Researcher: The target is thymidylate kinase from Rickettsia bellii: MSKLKQGTFITFEGGEGIGKSTQCQMLYEYLKSQNIPVILTREVGGTNVAEKMREILVHTDLLPMSELLQAMAARYDHMVKKIIPALQAGNIVICDRFIDSTACYQGLELENGIELVYNLHKDLMPPLMPDLTFFIDVESSIAIERVNSRNMSNKFDVRGLDFYNKIYDCFKGLSKKFPERIVTIKASDLNPEQVHELIKKHLNLI

The starting minibinder is: MRRYLTDESFREALRMARAFYENGDYELARIVLDLIEYLKAKSDGGYEDDALYDFDELRRLVNR

The two are predicted to dock like this:
């Protein structure tokens, strides 16, 4: 029997090119196939307003603090209008990126910014943290190699590698900081189905 | 090192809150102002008087 309770909030975290969205979708489809109430959502996004804010984040050069504030405002809208109501209705919520992504993508650019992000969330957001976070751990060299195998290797990839490493180290550090919430799935040498099996085992679905 | 909220980022955040207010998104305007206030408390410096006036004015509008 599944040990996954109604109203469980699950997030997926990690850098780019690691198959995170694929794993979100696979878990969502599996739970649907088991007739378990579930929604799939993402950040930054998930509501009409939050999706508009995502477009600003992507297409506008914002100061680092403004980028953080935009992400936090979008988070508030998403939590109040979609995540919390869905959880209260008994759905499992699967969210592709959440607070840990804000800490790594926005907080790292600020002095003591990681701690700031978690304090902002604790003090100013609705009082909800994920029940469980899957960190999809793919080493940066392997993630870059997978991207580069498509004949995209060039000098910009060197800059990308430094950024990939910075983000990876951030998530790795968070997984050590929050070991009761963040579960590391070592995926460097695994195909998507193997990663999905590990996730299902962690949730006692198999 | 950088302060959490520079003069420039303060003004940019105020524009964001005002845009929410003008679009009728009063709760989002409120949360952005709350975020600004929190970050101001953690910053070392005074801000320009015109920006502080704008902040106070928008706070009053949102809290009506």
């Amino acid at each position: 029997m599944s040990k996954l309770k109604q109203g469980t909030f699950i997030t997926f975290e990690g850098g780019e090119g690691i198959g995170k969205s694929t794993q979100c979708q696979m878990l969502y489809e599996y739970l649907k196939s088991q007739n378990i109430p579930v929604i799939l959502t993402r950040e930054v996004g998930g509501t009409n307003v939050a999706e508009k804010m995502r477009e600003i984040l992507v297409h506008t050069d914002l100061l680092p603090m403004s980028e953080l504030l935009q992400a936090m405002a979008a988070r508030y809208d998403h939590m109040v209008k979609k995540i919390i109501p869905a959880l209260q209705a008994g759905n499992i919520v699967i969210c592709d990126r959440f607070i840990d992504s804000t800490a790594c993508y926005q907080g790292l650019e600020l002095e003591n910014g990681i701690e700031l992000v978690y304090n902002l969330h604790k003090d100013l957001m609705p009082p909800l943290m994920p029940d469980l976070t899957f960190f999809i751990d793919v080493e940066s060299s392997i993630a870059i190699e997978r991207v580069n195998s498509r004949n995209m290797s060039n000098k910009f990839d060197v800059r990308g590698l430094d950024f990939y490493n910075k983000i990876y180290d951030c998530f790795k550090g968070l997984s050590k900081k929050f070991p009761e919430r963040i579960v590391t799935i070592k995926a460097s040498d695994l195909n998507p189905e193997q990663v999905h099996e590990l996730i299902k085992k962690h949730l006692n679905l198999i | 090192m950088r302060r959490y909220l520079t003069d420039e980022s303060f003004r940019e955040a105020l524009r964001m809150a005002r845009a929410f207010y003008e679009n009728g998104d009063y709760e989002l305007a409120r949360i952005v102002l709350d975020l600004i206030e929190y970050l101001k408390a953690k910053s070392d410096g005074g801000y320009e008087d015109d920006a502080l006036y704008d902040f106070d004015e928008l706070r009053r509008l949102v809290n009506r």

Modeller: All structures and effects on binding here are computed predictions, not measurements.

Researcher: With A13L+I36W+Y38W+L39V in the binder, is binding tightened or loosened?

Modeller: Greatly loosened, by the look of the prediction. Originally, binder Tyr38 hydrogen-bonds to target Asp123, and Leu39 rests against the target's Met65, Leu69 and Leu116. The mutant cannot be placed reliably, and no single mutation can be blamed.

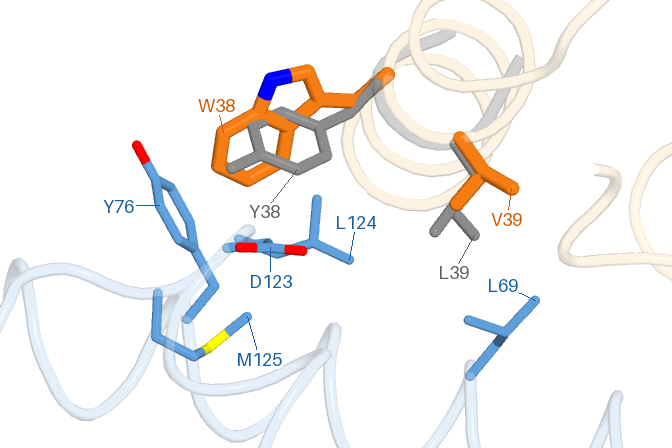
Y38W and L39V, old side chains gray and new ones orange, with target Leu69, Asp123 and Leu124 in blue. These views use one predicted model apiece and draw its polar contacts as dashes; some don't hold up in repeat predictions, and the text doesn't count them.

Researcher: How would you describe the impact of M16T+D34V?

Modeller: Negative, the prediction suggests. Binder Met16 lies against the target's Leu69 and Gln70, while Asp34 only grazes the target. The new pose is uncertain, but threonine may be too short and polar to replace methionine.

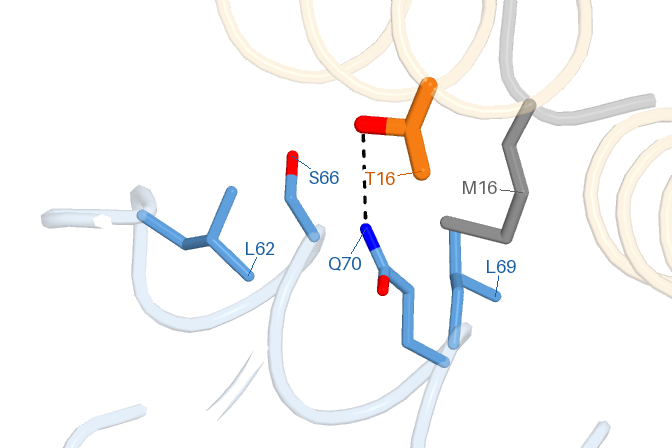
M16T with target Ser66, Leu69 and Gln70.

Researcher: What is the expected effect of Y4D+A13F+M16R+Y38I?

Modeller: It is expected to diminish binding sharply. Charges replace binder Tyr4 and Met16, which touch the target's Leu116 and Leu69 respectively. Burying charge against leucines is plausibly costly, though no dependable pose emerges.

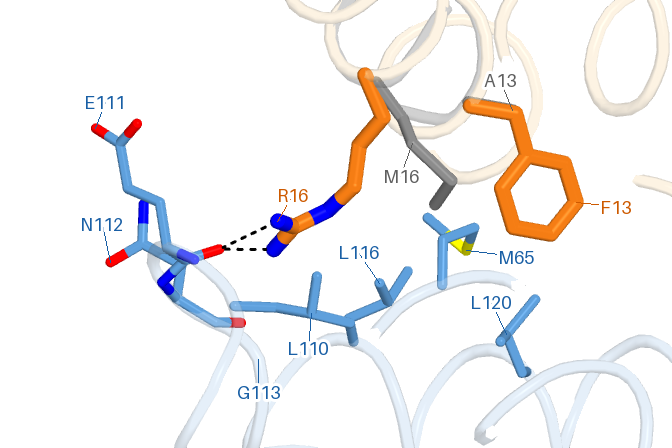
M16R and A13F with target Met65, Leu110 and Leu116.

Researcher: Does M16I+A19F+D34N+E48S tighten or loosen binding?

Modeller: Seemingly neither, as modelled. Binder Ile16 trades the target's Leu69 and Gln70 for Met53, and Phe19 reaches target Met53 and Ile56, while Leu35 loses target Met72. Gains and losses may cancel, and the start remains the working design.

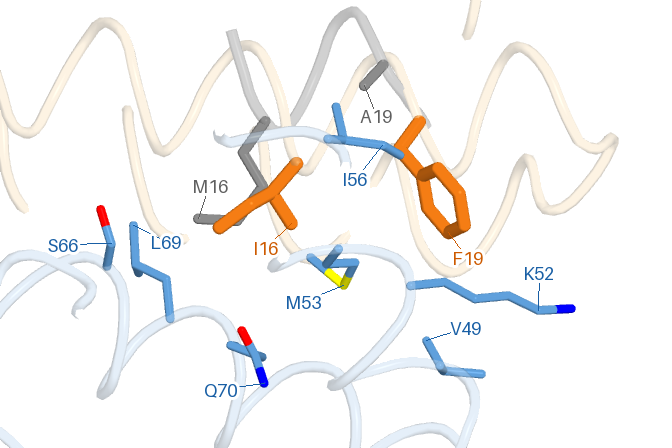
M16I and A19F with target Met53, Ile56 and Leu69.

Researcher: What impact does M16L+E27M+R30L+Y38F have?

Modeller: A strongly negative one is predicted. The mutations remove the groups through which binder Glu27 and Tyr38 hydrogen-bond to target Tyr76 and Asp123. That may contribute, but the new contacts are too uncertain to read.

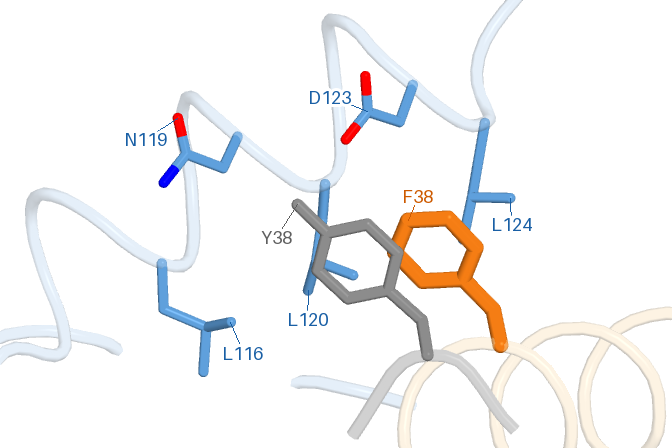
Y38F with target Leu120, Asp123 and Leu124.

Researcher: What should I expect from S9W+E12Y+M16H+L35W?

Modeller: Much weaker predicted binding, with no settled pose. Binder Glu12 normally hydrogen-bonds to the target's Ser66 and Leu63 backbone, and Leu35 nestles among target Leu69, Met72 and Leu124. Large rings may fit neither site.

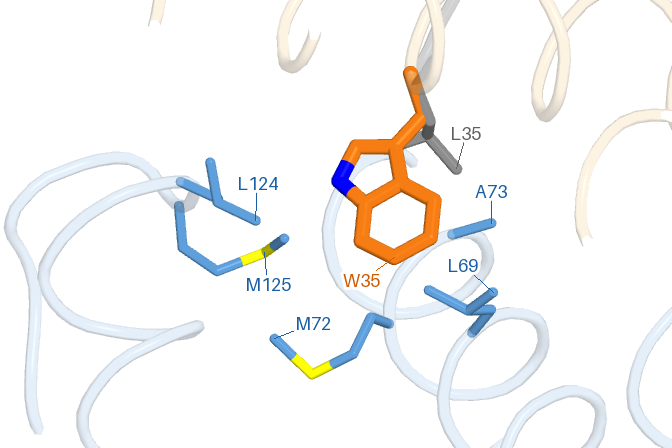
L35W with target Leu69, Met72 and Leu124.

Researcher: With S9I+E12L+M16Q+K42W, is binding tightened or loosened?

Modeller: Loosened, going by the prediction. Leucine cannot make the side-chain hydrogen bonds of binder Glu12, and glutamine puts a polar group where Met16 meets target Leu69. With the placement unresolved, those are only possible causes.

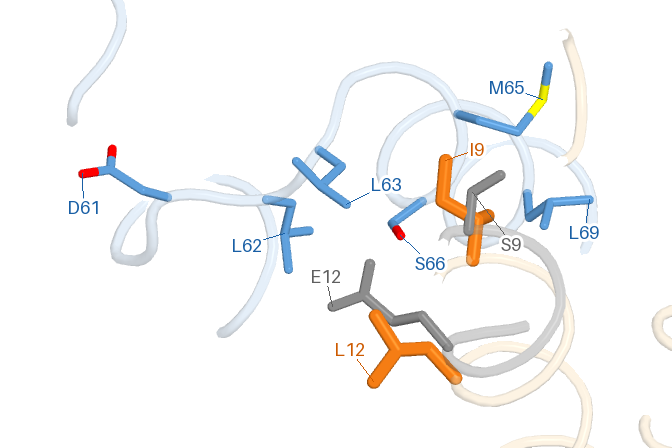
S9I and E12L with target Leu63, Met65 and Ser66.

Researcher: How would you describe the impact of M1H+E8M+E12G+L28N?

Modeller: Very negative, as computed, and without a trustworthy pose. Glycine removes the binder side chain that bonds to target Leu63 and Ser66, and may also destabilize the binder's first helix.

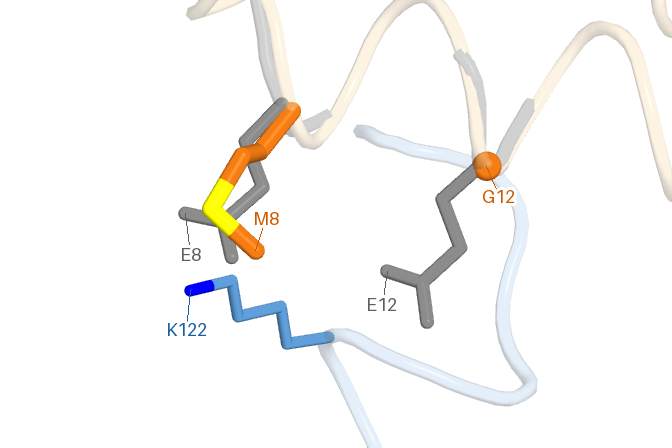
E12G and E8M with target Lys122.

Researcher: What is the expected effect of Y4H+L39F?

Modeller: It is expected to diminish binding. Binder Tyr4 and Leu39 both touch target Leu116. Histidine is more polar and phenylalanine may crowd that patch, but the mutant's position is too doubtful to tell.

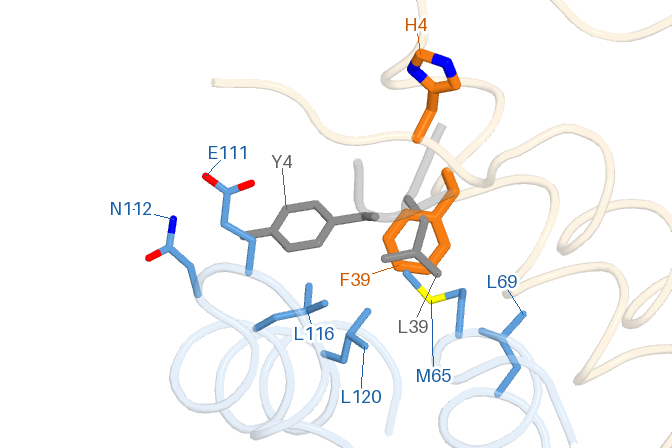
L39F and Y4H with target Met65, Leu69 and Leu116.

Researcher: Does E12D+Y38W tighten or loosen binding?

Modeller: It tightens it greatly in the prediction, and this becomes the working design. Binder Trp38 keeps tyrosine's contacts with target Leu120, Asp123 and Leu124, including the hydrogen bond, and its larger ring adds Leu116 and Asn119. The shorter Asp12 still bonds to target Ser66 but lets go of Leu63. Broader packing is a plausible cause, though neither mutation is tested alone. Y38W also appears in the first mutant, so its companions matter.

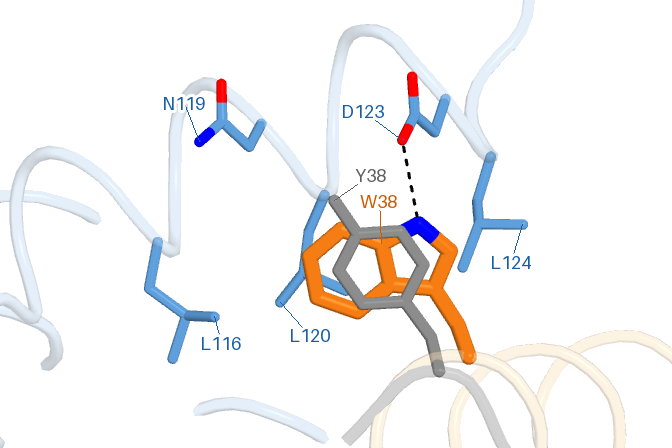
Y38W with target Leu116, Asn119, Leu120, Asp123 and Leu124.

Researcher: What impact does I31W+W38V have on that design?

Modeller: Negligible, the prediction suggests, so it is not kept. Binder Trp31 adds packing with target Met72, Ala73 and Leu124, and bonds to the Leu124 backbone. Val38, however, retains only target Leu124. One site's gain may offset the other's loss.

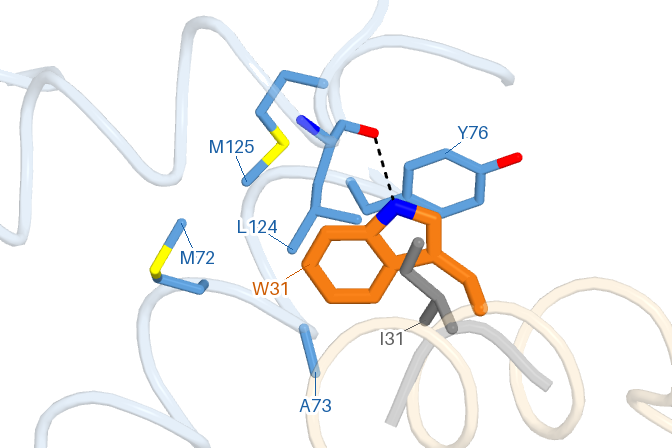
I31W with target Met72, Tyr76 and Leu124.

Researcher: What should I expect from M16L+F20Y+E27D+G45V?

Modeller: Much weaker predicted binding. Binder Leu16 keeps methionine's partners and Tyr20 adds target Ile56, but the shorter Asp27 no longer reaches target Tyr76. Binder Arg30 also loses its hydrogen bond to that tyrosine, and Leu39 loses target Met65. Releasing Tyr76 may be the main cost.

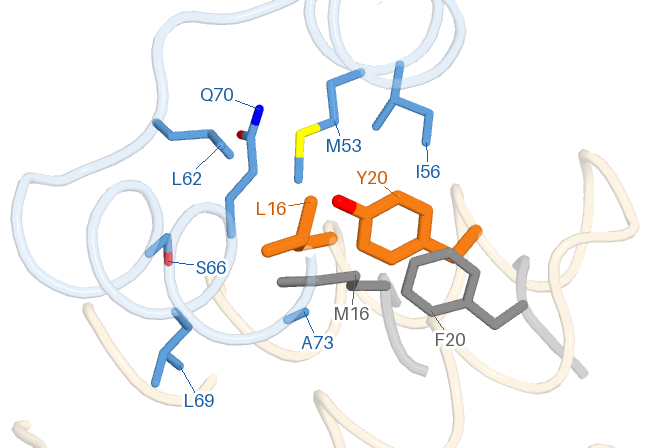
M16L and F20Y with target Met53, Ile56, Leu69 and Gln70.

Researcher: With S9Q+M16L+I31F+L35M, is binding tightened or loosened?

Modeller: Slightly tightened, as modelled, and all four mutations join the working design. Binder Phe31 keeps target Tyr76 and Met125 and adds Met72, Ala73 and Leu124, while flexible Met35 adds target Ala73 and Leu120. This fuller hydrophobic packing may be partly offset, since binder Asp12 loses target Ser66 and Leu16 only brushes target Gln70.

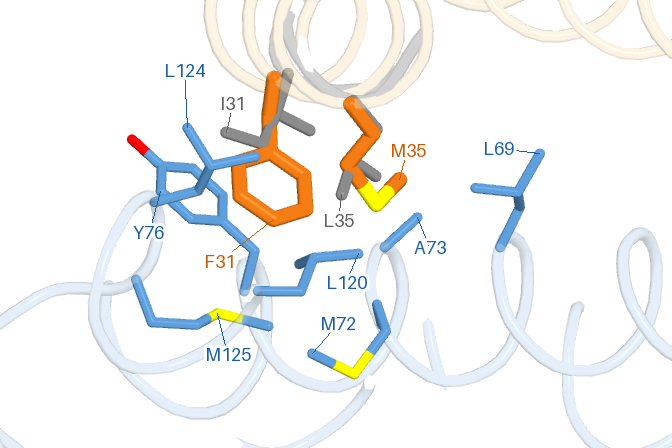
L35M and I31F with target Met72, Ala73, Tyr76 and Leu124.

Researcher: How would you describe the impact of Q9F+D34V+M35Y+W38K?

Modeller: Strongly negative in the prediction, which finds no reliable arrangement. Lysine replaces the binder's broad ring over target Leu116, Leu120 and Leu124 with a charged chain, and tyrosine may be too bulky for binder position 35.

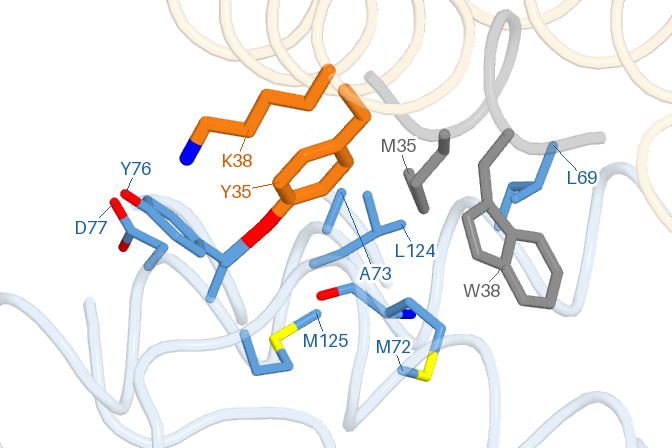
M35Y and W38K with target Leu69, Met72 and Leu124.

Researcher: What is the expected effect of L5I+F20Y+N23H+E37Q?

Modeller: It is expected to enhance binding greatly, and becomes the working design. Binder His23 reaches target Lys52 and Ile56, where asparagine makes no lasting contact. Ile5 and Tyr20 keep target Met65 and Met53 respectively, and Gln37 has no steady partner. Binder Asp12 regains its bond to the target's Leu63 backbone, though Tyr4 loses its packing. Extending the interface through His23 may help, but its share is not isolated.

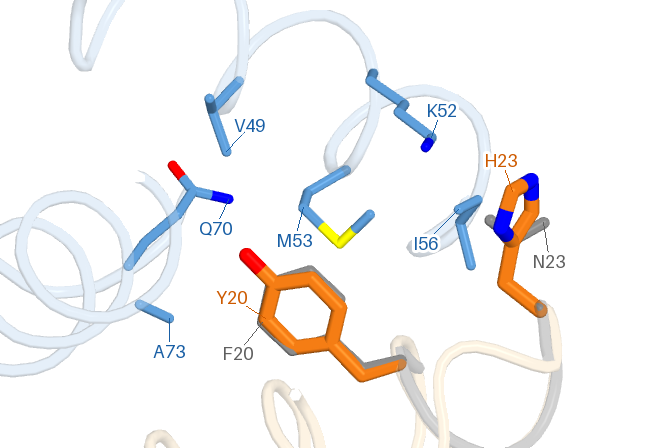
F20Y and N23H with target Lys52, Met53 and Ile56.

Researcher: Does R15K+A19I+Y26K+G45V tighten or loosen binding?

Modeller: Seemingly neither, by the prediction, so the working design stands. Binder Lys15 keeps arginine's bond to the target's Asp61 backbone but loses Leu57, while Ile19 adds target Met53. It looks like an even trade.

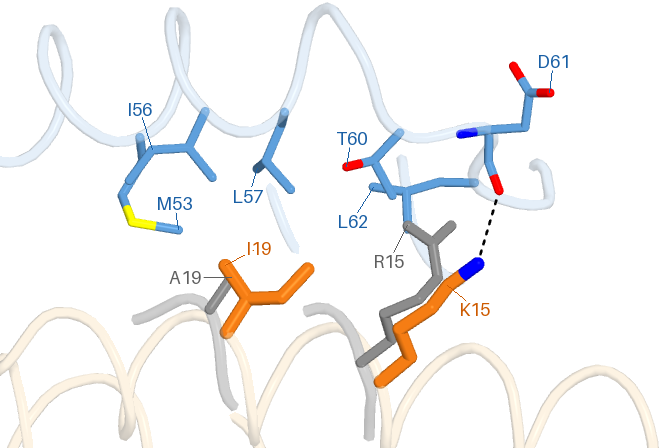
R15K and A19I with target Met53, Leu57 and Asp61.

Researcher: What impact does D12L+L16K+H23L+M35F have?

Modeller: A very negative one, as computed. Binder Asp12 forfeits its hydrogen bonds, and a charge replaces Leu16, which now sits among the target's Met53, Leu62 and Leu69. Either could hurt, though the mutant's pose is unreliable.

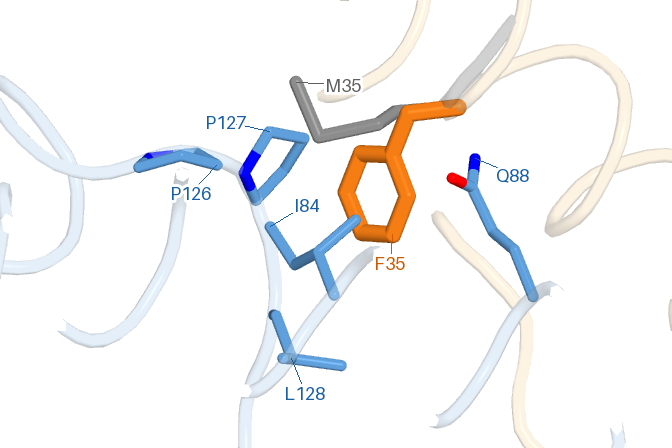
M35F with target Ile84, Pro126 and Leu128.

Researcher: What should I expect from E8F+Y20L+H23I+L39Y?

Modeller: Sharply diminished predicted binding, without a credible pose. The binder loses the rings that meet target Lys52, Met53 and Ile56, and tyrosine may overfill the space binder Leu39 occupies beside target Leu69 and Leu116.

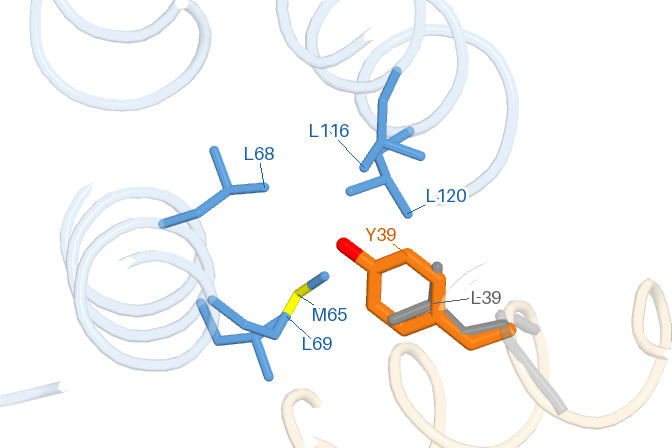
L39Y with target Met65, Leu69 and Leu116.

Researcher: Which design comes out best overall?

Modeller: The one carrying L5I+S9Q+E12D+M16L+F20Y+N23H+I31F+L35M+E37Q+Y38W, predicted to bind far better than the start, with a confidently modelled interface: MRRYITDEQFRDALRLARAYYEHGDYELARFVLDMIQWLKAKSDGGYEDDALYDFDELRRLVNR

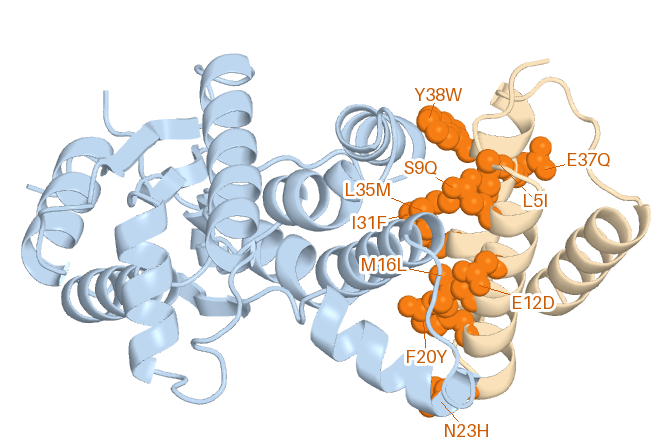
The final complex, target pale blue and binder pale orange, with side chains that differ from the start as orange spheres.

Researcher: What does this target want from a binder?

Modeller: The predictions favor broad hydrophobic packing from the binder's second helix. That means an aromatic ring at 31 against target Tyr76 and Met125, a flexible methionine at 35 against target Leu69 and Met72, and leucine at 39. Tryptophan at 38 covers target Leu116, Leu120 and Leu124 while bonding to Asp123. On the first helix, they favor a nonpolar side chain at 16 and rings at 20 and 23, facing target Lys52, Met53 and Ile56.

They also favor polar anchors: an acidic residue at binder position 12 for the target's Ser66 and Leu63 backbone, arginine or lysine at 15 for its Asp61 backbone, and glutamate at 27 for its Tyr76.

They disfavor polar or charged residues at binder position 16, aromatics at 35 or 39, losing the acid at 12, and replacing Glu27. Every mutant combines several mutations, so each of these preferences is an inference.